# Mutational analysis of a nanobody designed against a bacterial thiamin pyrophosphokinase

The binder covered a largely hydrophobic surface of a bacterial thiamin pyrophosphokinase, formed by β-strands and neighbouring loops and bordered by the polar end of the chain. The binder was a nanobody of 125 residues, numbered sequentially here rather than by an antibody scheme. Every structure and effect reported was computed, not measured.

Target sequence: MPKGQHTVEKDKSYPYISFIPMTDDVELSLAGFKYNLARQMLNIGSTLTISNEIESLQAKVTVHDGLILQIRSTDLN

Starting nanobody: DVQLVESGGGLVQPGGSLRLSCAASGRLSNPLLEGWFRQAPGKAREFVVAILSDGGTVDAVSLEGRFTISRDNAKNTVYLQINSLRPEDTAVYYCASVGRDGNSPDGFHKLKWYWGQGTLVTVSS

The two are predicted to dock like this:
């Protein structure tokens, strides 16, 4: 995901959403999620942003700094 | 427990190629991400390439496509193909995975990072 603000929507086929830091010093905000964050600092190896869920019809992801990967997943292993 | 074991590092000449392997032992169930990071002397650890749960791949743009990941599901192994090697590629290469430990009650619903011990690649000019 590039730096900036992004809108994400629920996907009933893929209910979980994870944001995996790919660099150290990632700064991220999440609004409209089950687990919200405000300008949270993350490093490689952080699990804080894994297996979140979207609660709003439209949720917001703001990447303030760093490189982060968005991955959708299911409750199936 | 899940363990990642890298192999294939060594000394190579500039312009050469090298293939690294990462074999997963134990029950790493449906990993969300499997990939490679590297750390050069005196530098921060950086992302190289990864393969995702849907089979898609992502690589660091600065590496100009010289690093390719593939997976052998029968062997539970991922490979890193490194082409057109440069002295700047000298680093310890770490295999990493984000997945679940299928044997642990705590790991049934909780994704974790798993790391190998690293394998050294030296590109000598």
């Amino acid at each position: 995901m590039p730096k900036g603000q992004h809108t994400v929507e629920k996907d009933k086929s893929y209910p979980y959403i994870s944001f995996i830091p790919m660099t150290d010093d990632v700064e991220l905000s999440l609004a409209g999620f089950k687990y919200n964050l405000a300008r949270q600092m993350l490093n490689i190896g952080s699990t804080l942003t894994i297996s979140n869920e979207i609660e709003s019809l439209q949720a917001k992801v703001t990447v303030h700094d760093g490189l982060i990967l968005q991955i959708r997943s299911t409750d199936l292993n | 427990d899940v363990q990642l074991v890298e192999s294939g590092g060594g000394l190579v000449q500039p312009g050469g190629s090298l293939r690294l392997s990462c074999a997963a032992s134990g029950r790493l169930s449906n990993p969300l991400l499997e990939g490679w990071f590297r750390q050069a002397p005196g530098k921060a650890r950086e992302f190289v390439v990864a393969i995702l749960s849907d089979g898609g791949t992502v690589d660091a743009v600065s590496l100009e496509g010289r690093f390719t990941i593939s997976r052998d599901n029968a062997k539970n192994t991922v490979y890193l193909q490194i082409n057109s090697l440069r002295p700047e590629d000298t680093a310890v290469y770490y295999c990493a995975s984000v997945g679940r430990d299928g044997n642990s009650p705590d790991g049934f619903h909780k994704l974790k990072w798993y790391w190998g011990q690293g394998t050294l690649v030296t590109v000598s000019s």

Each trial mutated the current lead, initially the starting nanobody, and was compared with it.

## Trial 1

Val98Leu and Trp113Asn were introduced together in CDR3. Val98 had grazed target Ile20, while Trp113 had packed against target Ile20, Ile44 and Gly45 and hydrogen-bonded to the Ser46 backbone. The variant was predicted to be affinity-lowering and was discarded. It could not be placed confidently on the target. Losing the large indole ring was a plausible cause, although the two mutations were not separated.

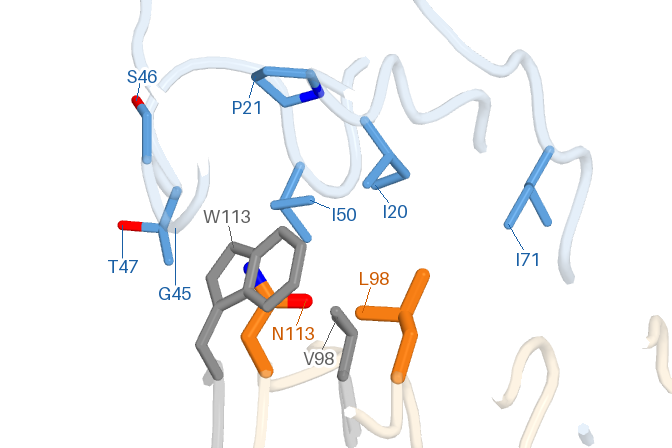
Val98Leu and Trp113Asn near target Ile20, Gly45 and Ser46, with old side chains in gray, new ones in orange and target residues in blue. These views use one predicted model apiece and draw its polar contacts as dashes; a bond that most other predictions lack is treated as absent in the text.

## Trial 2

Leu111Phe altered a CDR3 residue that had rested on target Ile50. The variant was expected to bind more tightly and became the current lead. Phe111 kept the same partner, and its broader ring may have covered that nonpolar side chain more fully.

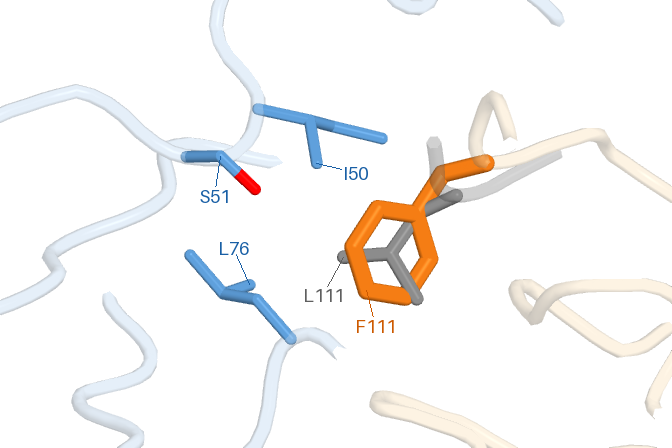
Leu111Phe with target Ile50, Ser51 and Leu76.

## Trial 3

Phe111Ile and Trp113Phe replaced the CDR3 rings lying on target Ile50 and on target Ile20, Ile44 and Gly45, respectively. Modelled affinity was far lower, and the pair was dropped. The binder shifted: Ile111 moved to target Ser18, Thr49 and Ser51, and Phe113 lost both Ile44 and the Ser46 hydrogen bond. New backbone hydrogen bonds to target Thr49 and Ser51 apparently did not compensate.

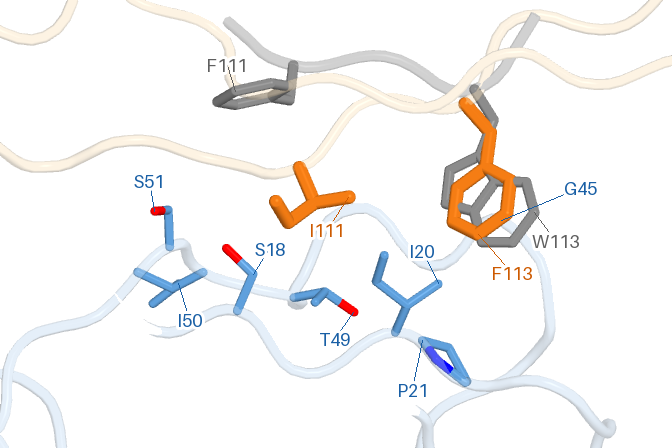
Phe111Ile and Trp113Phe with target Ser18, Ile20, Gly45, Thr49, Ile50 and Ser51.

## Trial 4

Leu33Ala shortened a CDR1 side chain that had packed against target Ile20 and Met22. It was predicted to make a much looser binder, so Leu33 stayed. Ala33 only brushed target Leu69 and Ile71, its methyl group presumably too short to fill the space leucine had occupied.

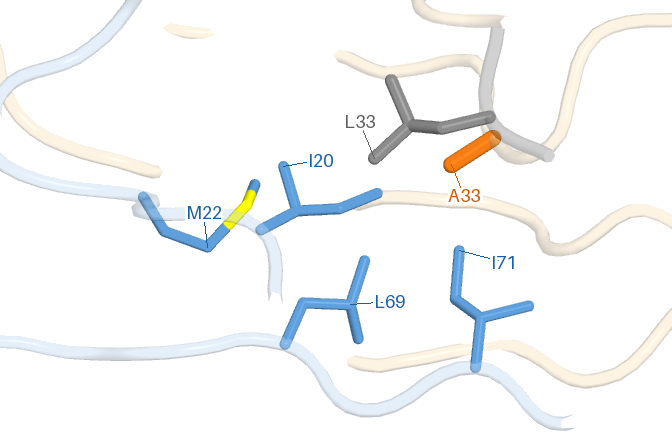
Leu33Ala with target Ile20, Met22, Leu69 and Ile71.

## Trial 5

Ser29Tyr enlarged a CDR1 residue that had lightly touched target Asn77. The mutation was computed to be roughly affinity-preserving and was not carried forward. Tyr29 packed against and hydrogen-bonded to Asn77, which binder Phe108 also reached. Extra contacts with this terminal residue may have been too exposed to add much.

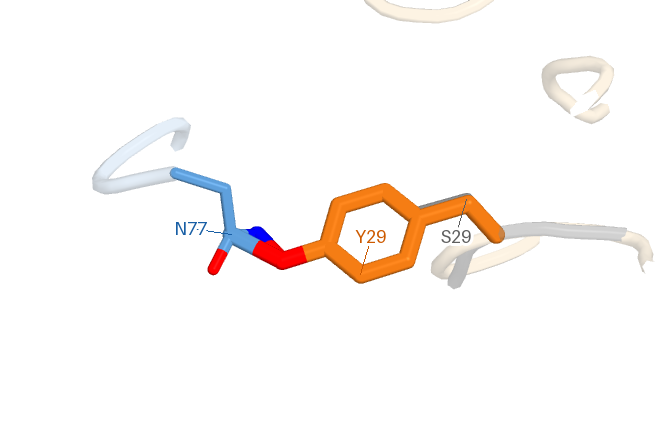
Ser29Tyr with target Asn77.

## Trial 6

Arg100Leu replaced a CDR3 residue that had hydrogen-bonded to the backbone of target Leu76 and lain against Asn77. The variant was expected to bind far less tightly and was set aside. In a shifted pose, Leu100 met target Ser51 and Leu76, while binder Phe108 reached target Tyr35 and Phe111 reached Ser18 and Phe19. Arginine's hydrogen bond, which a leucine side chain cannot make, may have helped orient the binder.

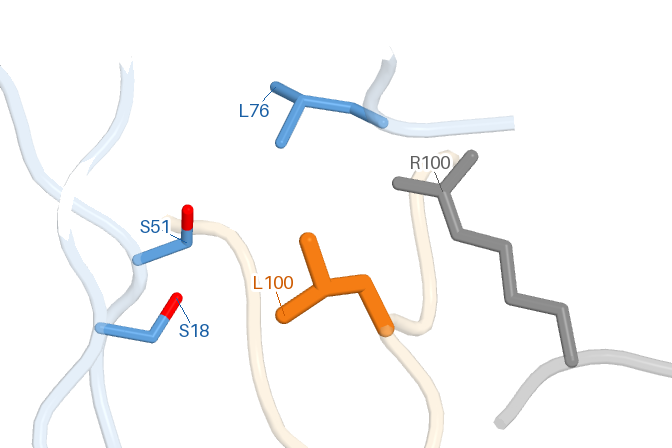
Arg100Leu with target Ser18, Ser51 and Leu76, the old binder superposed on the new pose.

## Trial 7

Val58His changed the CDR2 residue lying on target Leu69. Predicted affinity was higher, and the variant became the current lead. His58 remained on Leu69. Binder Phe47 gained target Leu67 and binder Asp54 gained target Ile71, although Val98 left target Ile20. The flat imidazole may have seated this side of the nanobody more snugly.

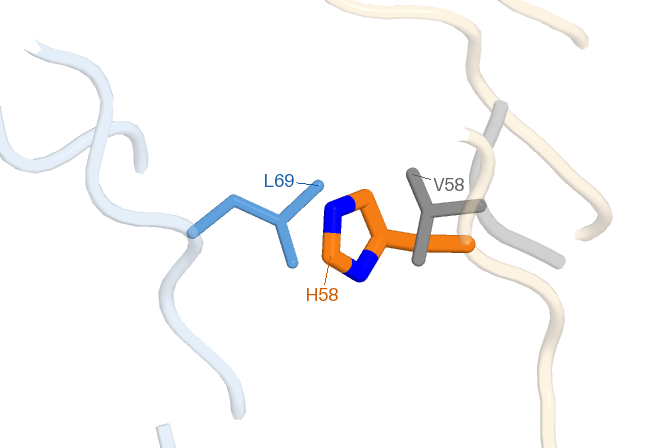
Val58His with target Leu69.

## Trial 8

Leu33Asn put an amide in place of the CDR1 leucine contacting target Ile20 and Met22. It was predicted to loosen binding greatly and was rejected. No reliable bound structure emerged. Asparagine is close to leucine in size, so this result and Leu33Ala together suggested a need for both bulk and hydrophobicity.

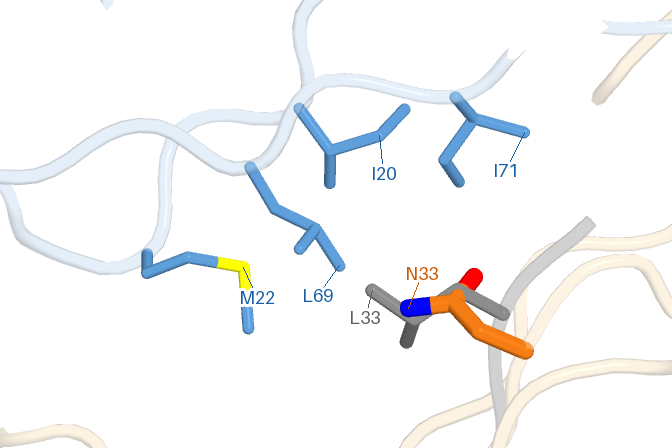
Leu33Asn with target Ile20, Met22, Leu69 and Ile71.

## Trial 9

Asp54Ser in CDR2 was combined with Trp113Tyr in CDR3. Asp54 had touched target Ile71, and Trp113 had held its packing partners and its bond to target Ser46. The pair was computed to be strongly affinity-lowering, leaving the current lead unchanged. Ser54 made no stable contact, and Tyr113 packed only on target Gly45 and Thr47. Binder Leu33 and Phe37 also lost their packing on target Met22. Despite new contacts elsewhere, the hydrophobic centre seemed disturbed, though this trial could not apportion the effect.

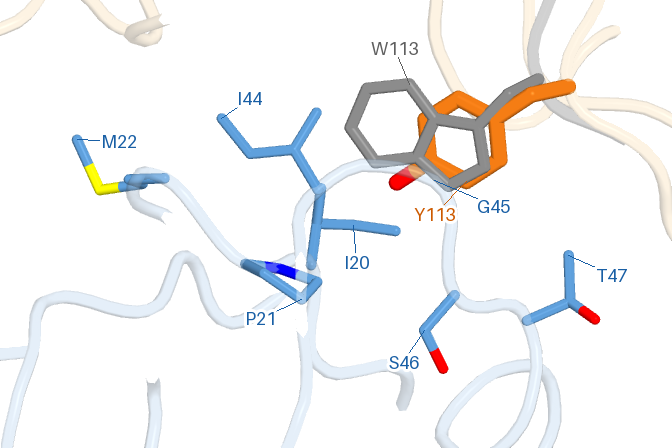
Trp113Tyr with target Ile20, Ile44, Gly45, Ser46 and Thr47.

## Trial 10

His58Arg and Arg100Gly altered the CDR2 residue on target Leu69 and a CDR3 residue that now only skimmed target Asn77. The variant was expected to bind less tightly and was not kept. Arg58 still lay on Leu69, but Gly100 had no lasting contact. Binder Arg45, Leu52 and Asp54 lost target Ile44, Leu69 and Ile71, respectively. Either mutation could have caused this thinning of the interface.

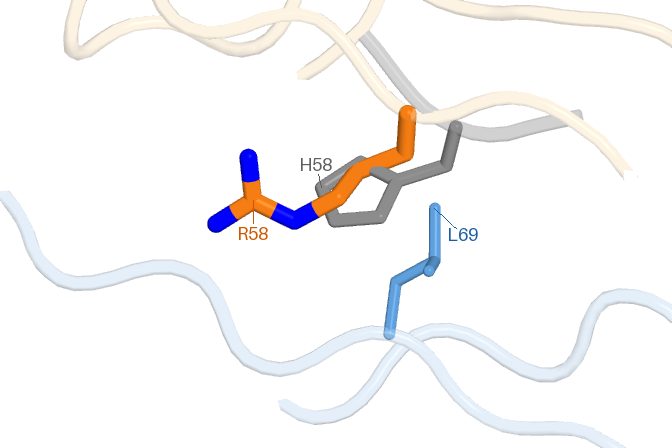
His58Arg with target Leu69.

## Trial 11

Leu32Ala trimmed a CDR1 residue that had packed against target Ile71. Modelled affinity was much lower, and Leu32 was retained. Ala32 still touched Ile71, but the binder moved, and its Leu52 and Asp54 lost target Leu69 and Ile71. Leucine's bulk may have braced the nanobody in position.

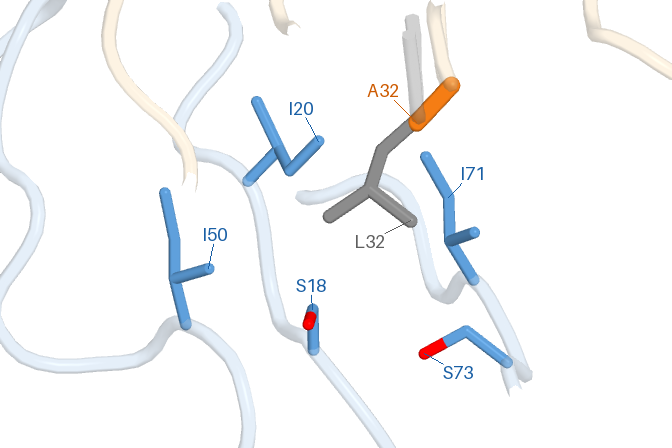
Leu32Ala with target Ser18, Ile20, Ile50, Ile71 and Ser73.

## Trial 12

Asn30Ile in CDR1 and His109Arg in CDR3 changed two residues that had made no consistent target contact. Together they were predicted to make a tighter binder, which became the current lead. Ile30 just reached target Asn77, and Arg109 still had no steady partner. Binder Arg100 gained a hydrogen bond to the Asn77 backbone, while Leu52 left target Leu69. An indirect effect on loop shape was possible, but neither mutation could be credited alone.

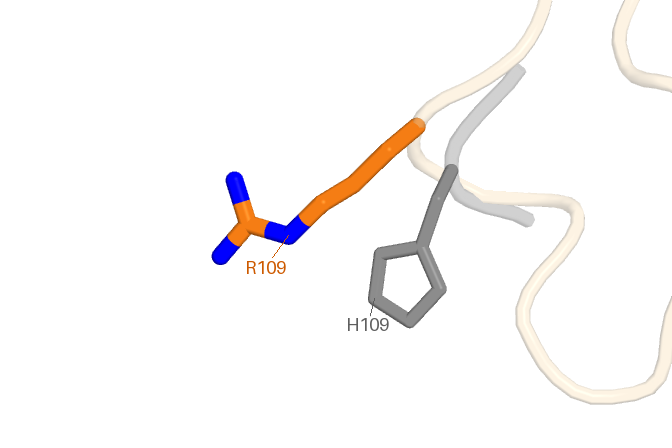
His109Arg, with no target residue close enough to be drawn.

## Trial 13

Arg100Pro and Phe111Gly replaced the CDR3 side chains that had bonded to target Asn77 and covered target Ile50, respectively. The combination was predicted to be affinity-lowering and was discarded. Pro100 had no stable contact, and Gly111 barely reached target Thr47 and Ile50. The lost hydrogen bond, the lost ring or altered loop flexibility could each have contributed.

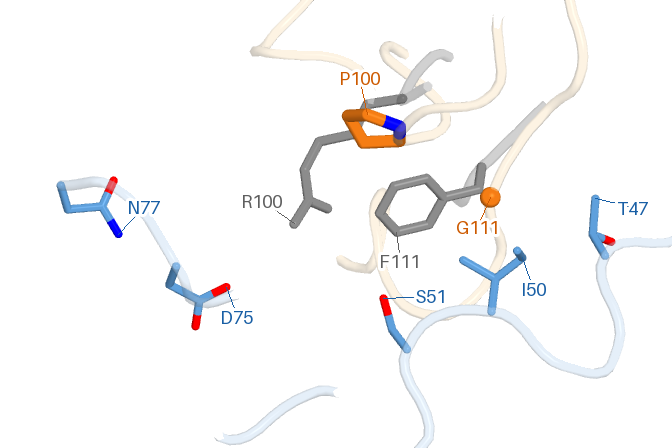
Arg100Pro and Phe111Gly with target Thr47, Ile50, Ser51, Asp75 and Asn77.

## Trial 14

Trp113Tyr was tested alone, replacing the indole that had spanned target Ile20, Ile44 and Gly45 and bonded to Ser46. The variant was expected to bind far less tightly and was dropped. Tyr113 again lay on target Gly45 and Thr47, without the hydrogen bond. Binder Leu33 and Phe37 lost target Met22, and Phe47 lost Leu67. A new salt bridge from binder Arg100 to target Asp75 evidently did not offset this. Tyrosine was thus sufficient for a large predicted loss without Asp54Ser.

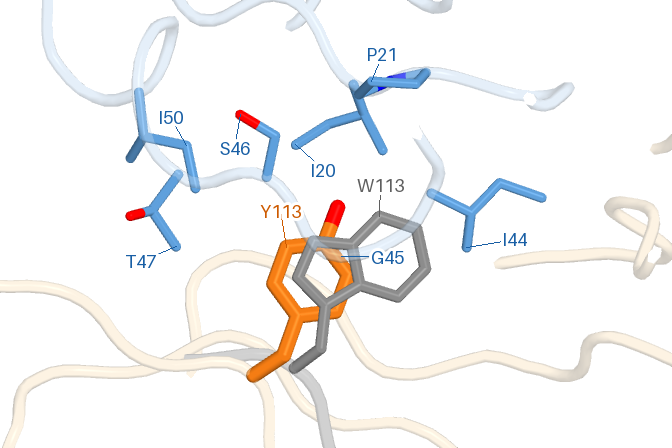
Trp113Tyr with target Ile20, Ile44, Gly45, Ser46, Thr47 and Ile50.

## Trial 15

Trp113Phe, also alone, placed a phenyl ring at the same site beside target Ile20, Ile44, Gly45 and Ser46. Computed affinity was far lower, so tryptophan remained. Phe113 kept Ile20 and Gly45 but lost Ile44 and the Ser46 bond. Together with the tyrosine result, this suggested that aromaticity was insufficient and that the site favored the indole's width and its well-placed NH donor.

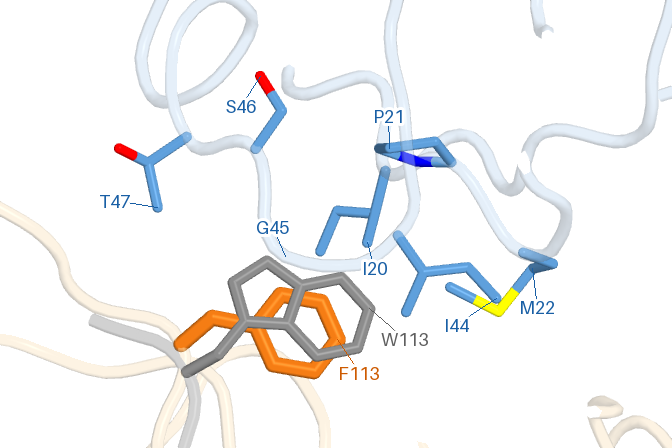
Trp113Phe with target Ile20, Met22, Ile44, Gly45 and Ser46.

## Trial 16

Leu32Gly removed a CDR1 side chain that had made light contact with target Ser18, Ile20, Ile50, Ile71, Ser73 and Asn77. It was predicted to make a much looser binder and was not adopted. The pose changed, with Gly32 only grazing target Leu76. Binder Asp54 lost target Ile71, and Trp113 lost Ile44. As with alanine, the shift suggested that leucine served as a brace despite its modest contacts.

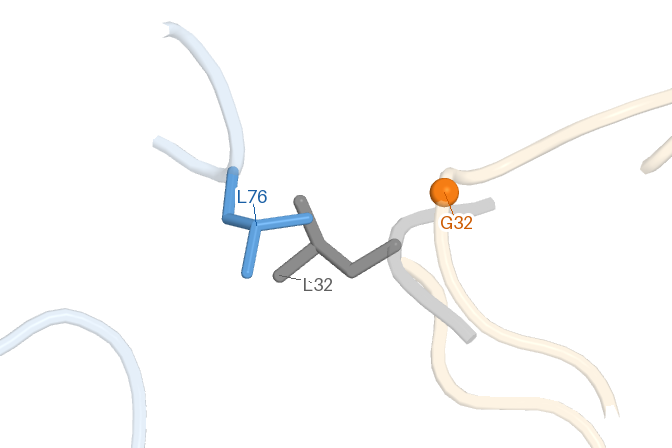
Leu32Gly with target Leu76, the old binder superposed on the new pose.

## Final design and target preferences

The best design, from trial 12, carried Asn30Ile, Val58His, His109Arg and Leu111Phe. It had a confidently modelled interface and was predicted to bind far more tightly than the starting nanobody.

Final nanobody: DVQLVESGGGLVQPGGSLRLSCAASGRLSIPLLEGWFRQAPGKAREFVVAILSDGGTHDAVSLEGRFTISRDNAKNTVYLQINSLRPEDTAVYYCASVGRDGNSPDGFRKFKWYWGQGTLVTVSS

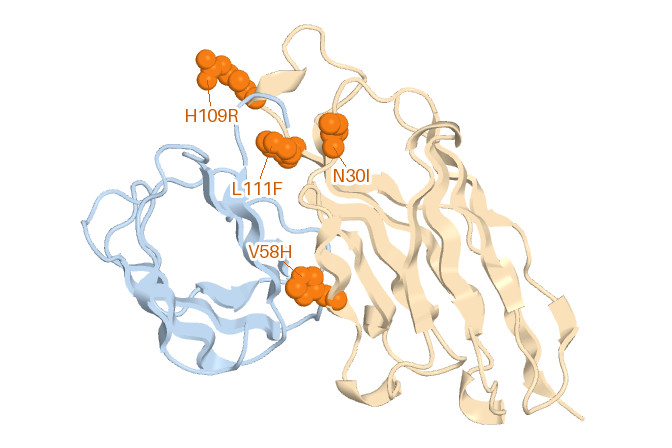
The final complex, with the target in pale blue, the binder in pale orange and side chains that differ from the start as orange spheres.

The predictions favored close nonpolar coverage of target Ile20, Met22, Ile44 and Ile71. On the binder, this meant tryptophan at 113, bonded to the target Ser46 backbone, leucine at 33 and a bracing leucine at 32. Framework Phe37, Phe47 and Trp115 completed the packing but were not varied. Around this centre, the predictions favored phenylalanine over leucine at 111 against target Ile50, histidine over valine at 58 against target Leu69, and arginine at 100 to bond to the end of the target chain. Ile30 and Arg109 were supported only as a pair.

The predictions argued against smaller rings at 113, small or polar residues at 33, truncation at 32 and leucine at 100. New polar contacts at the rim did not make up for disturbed central packing.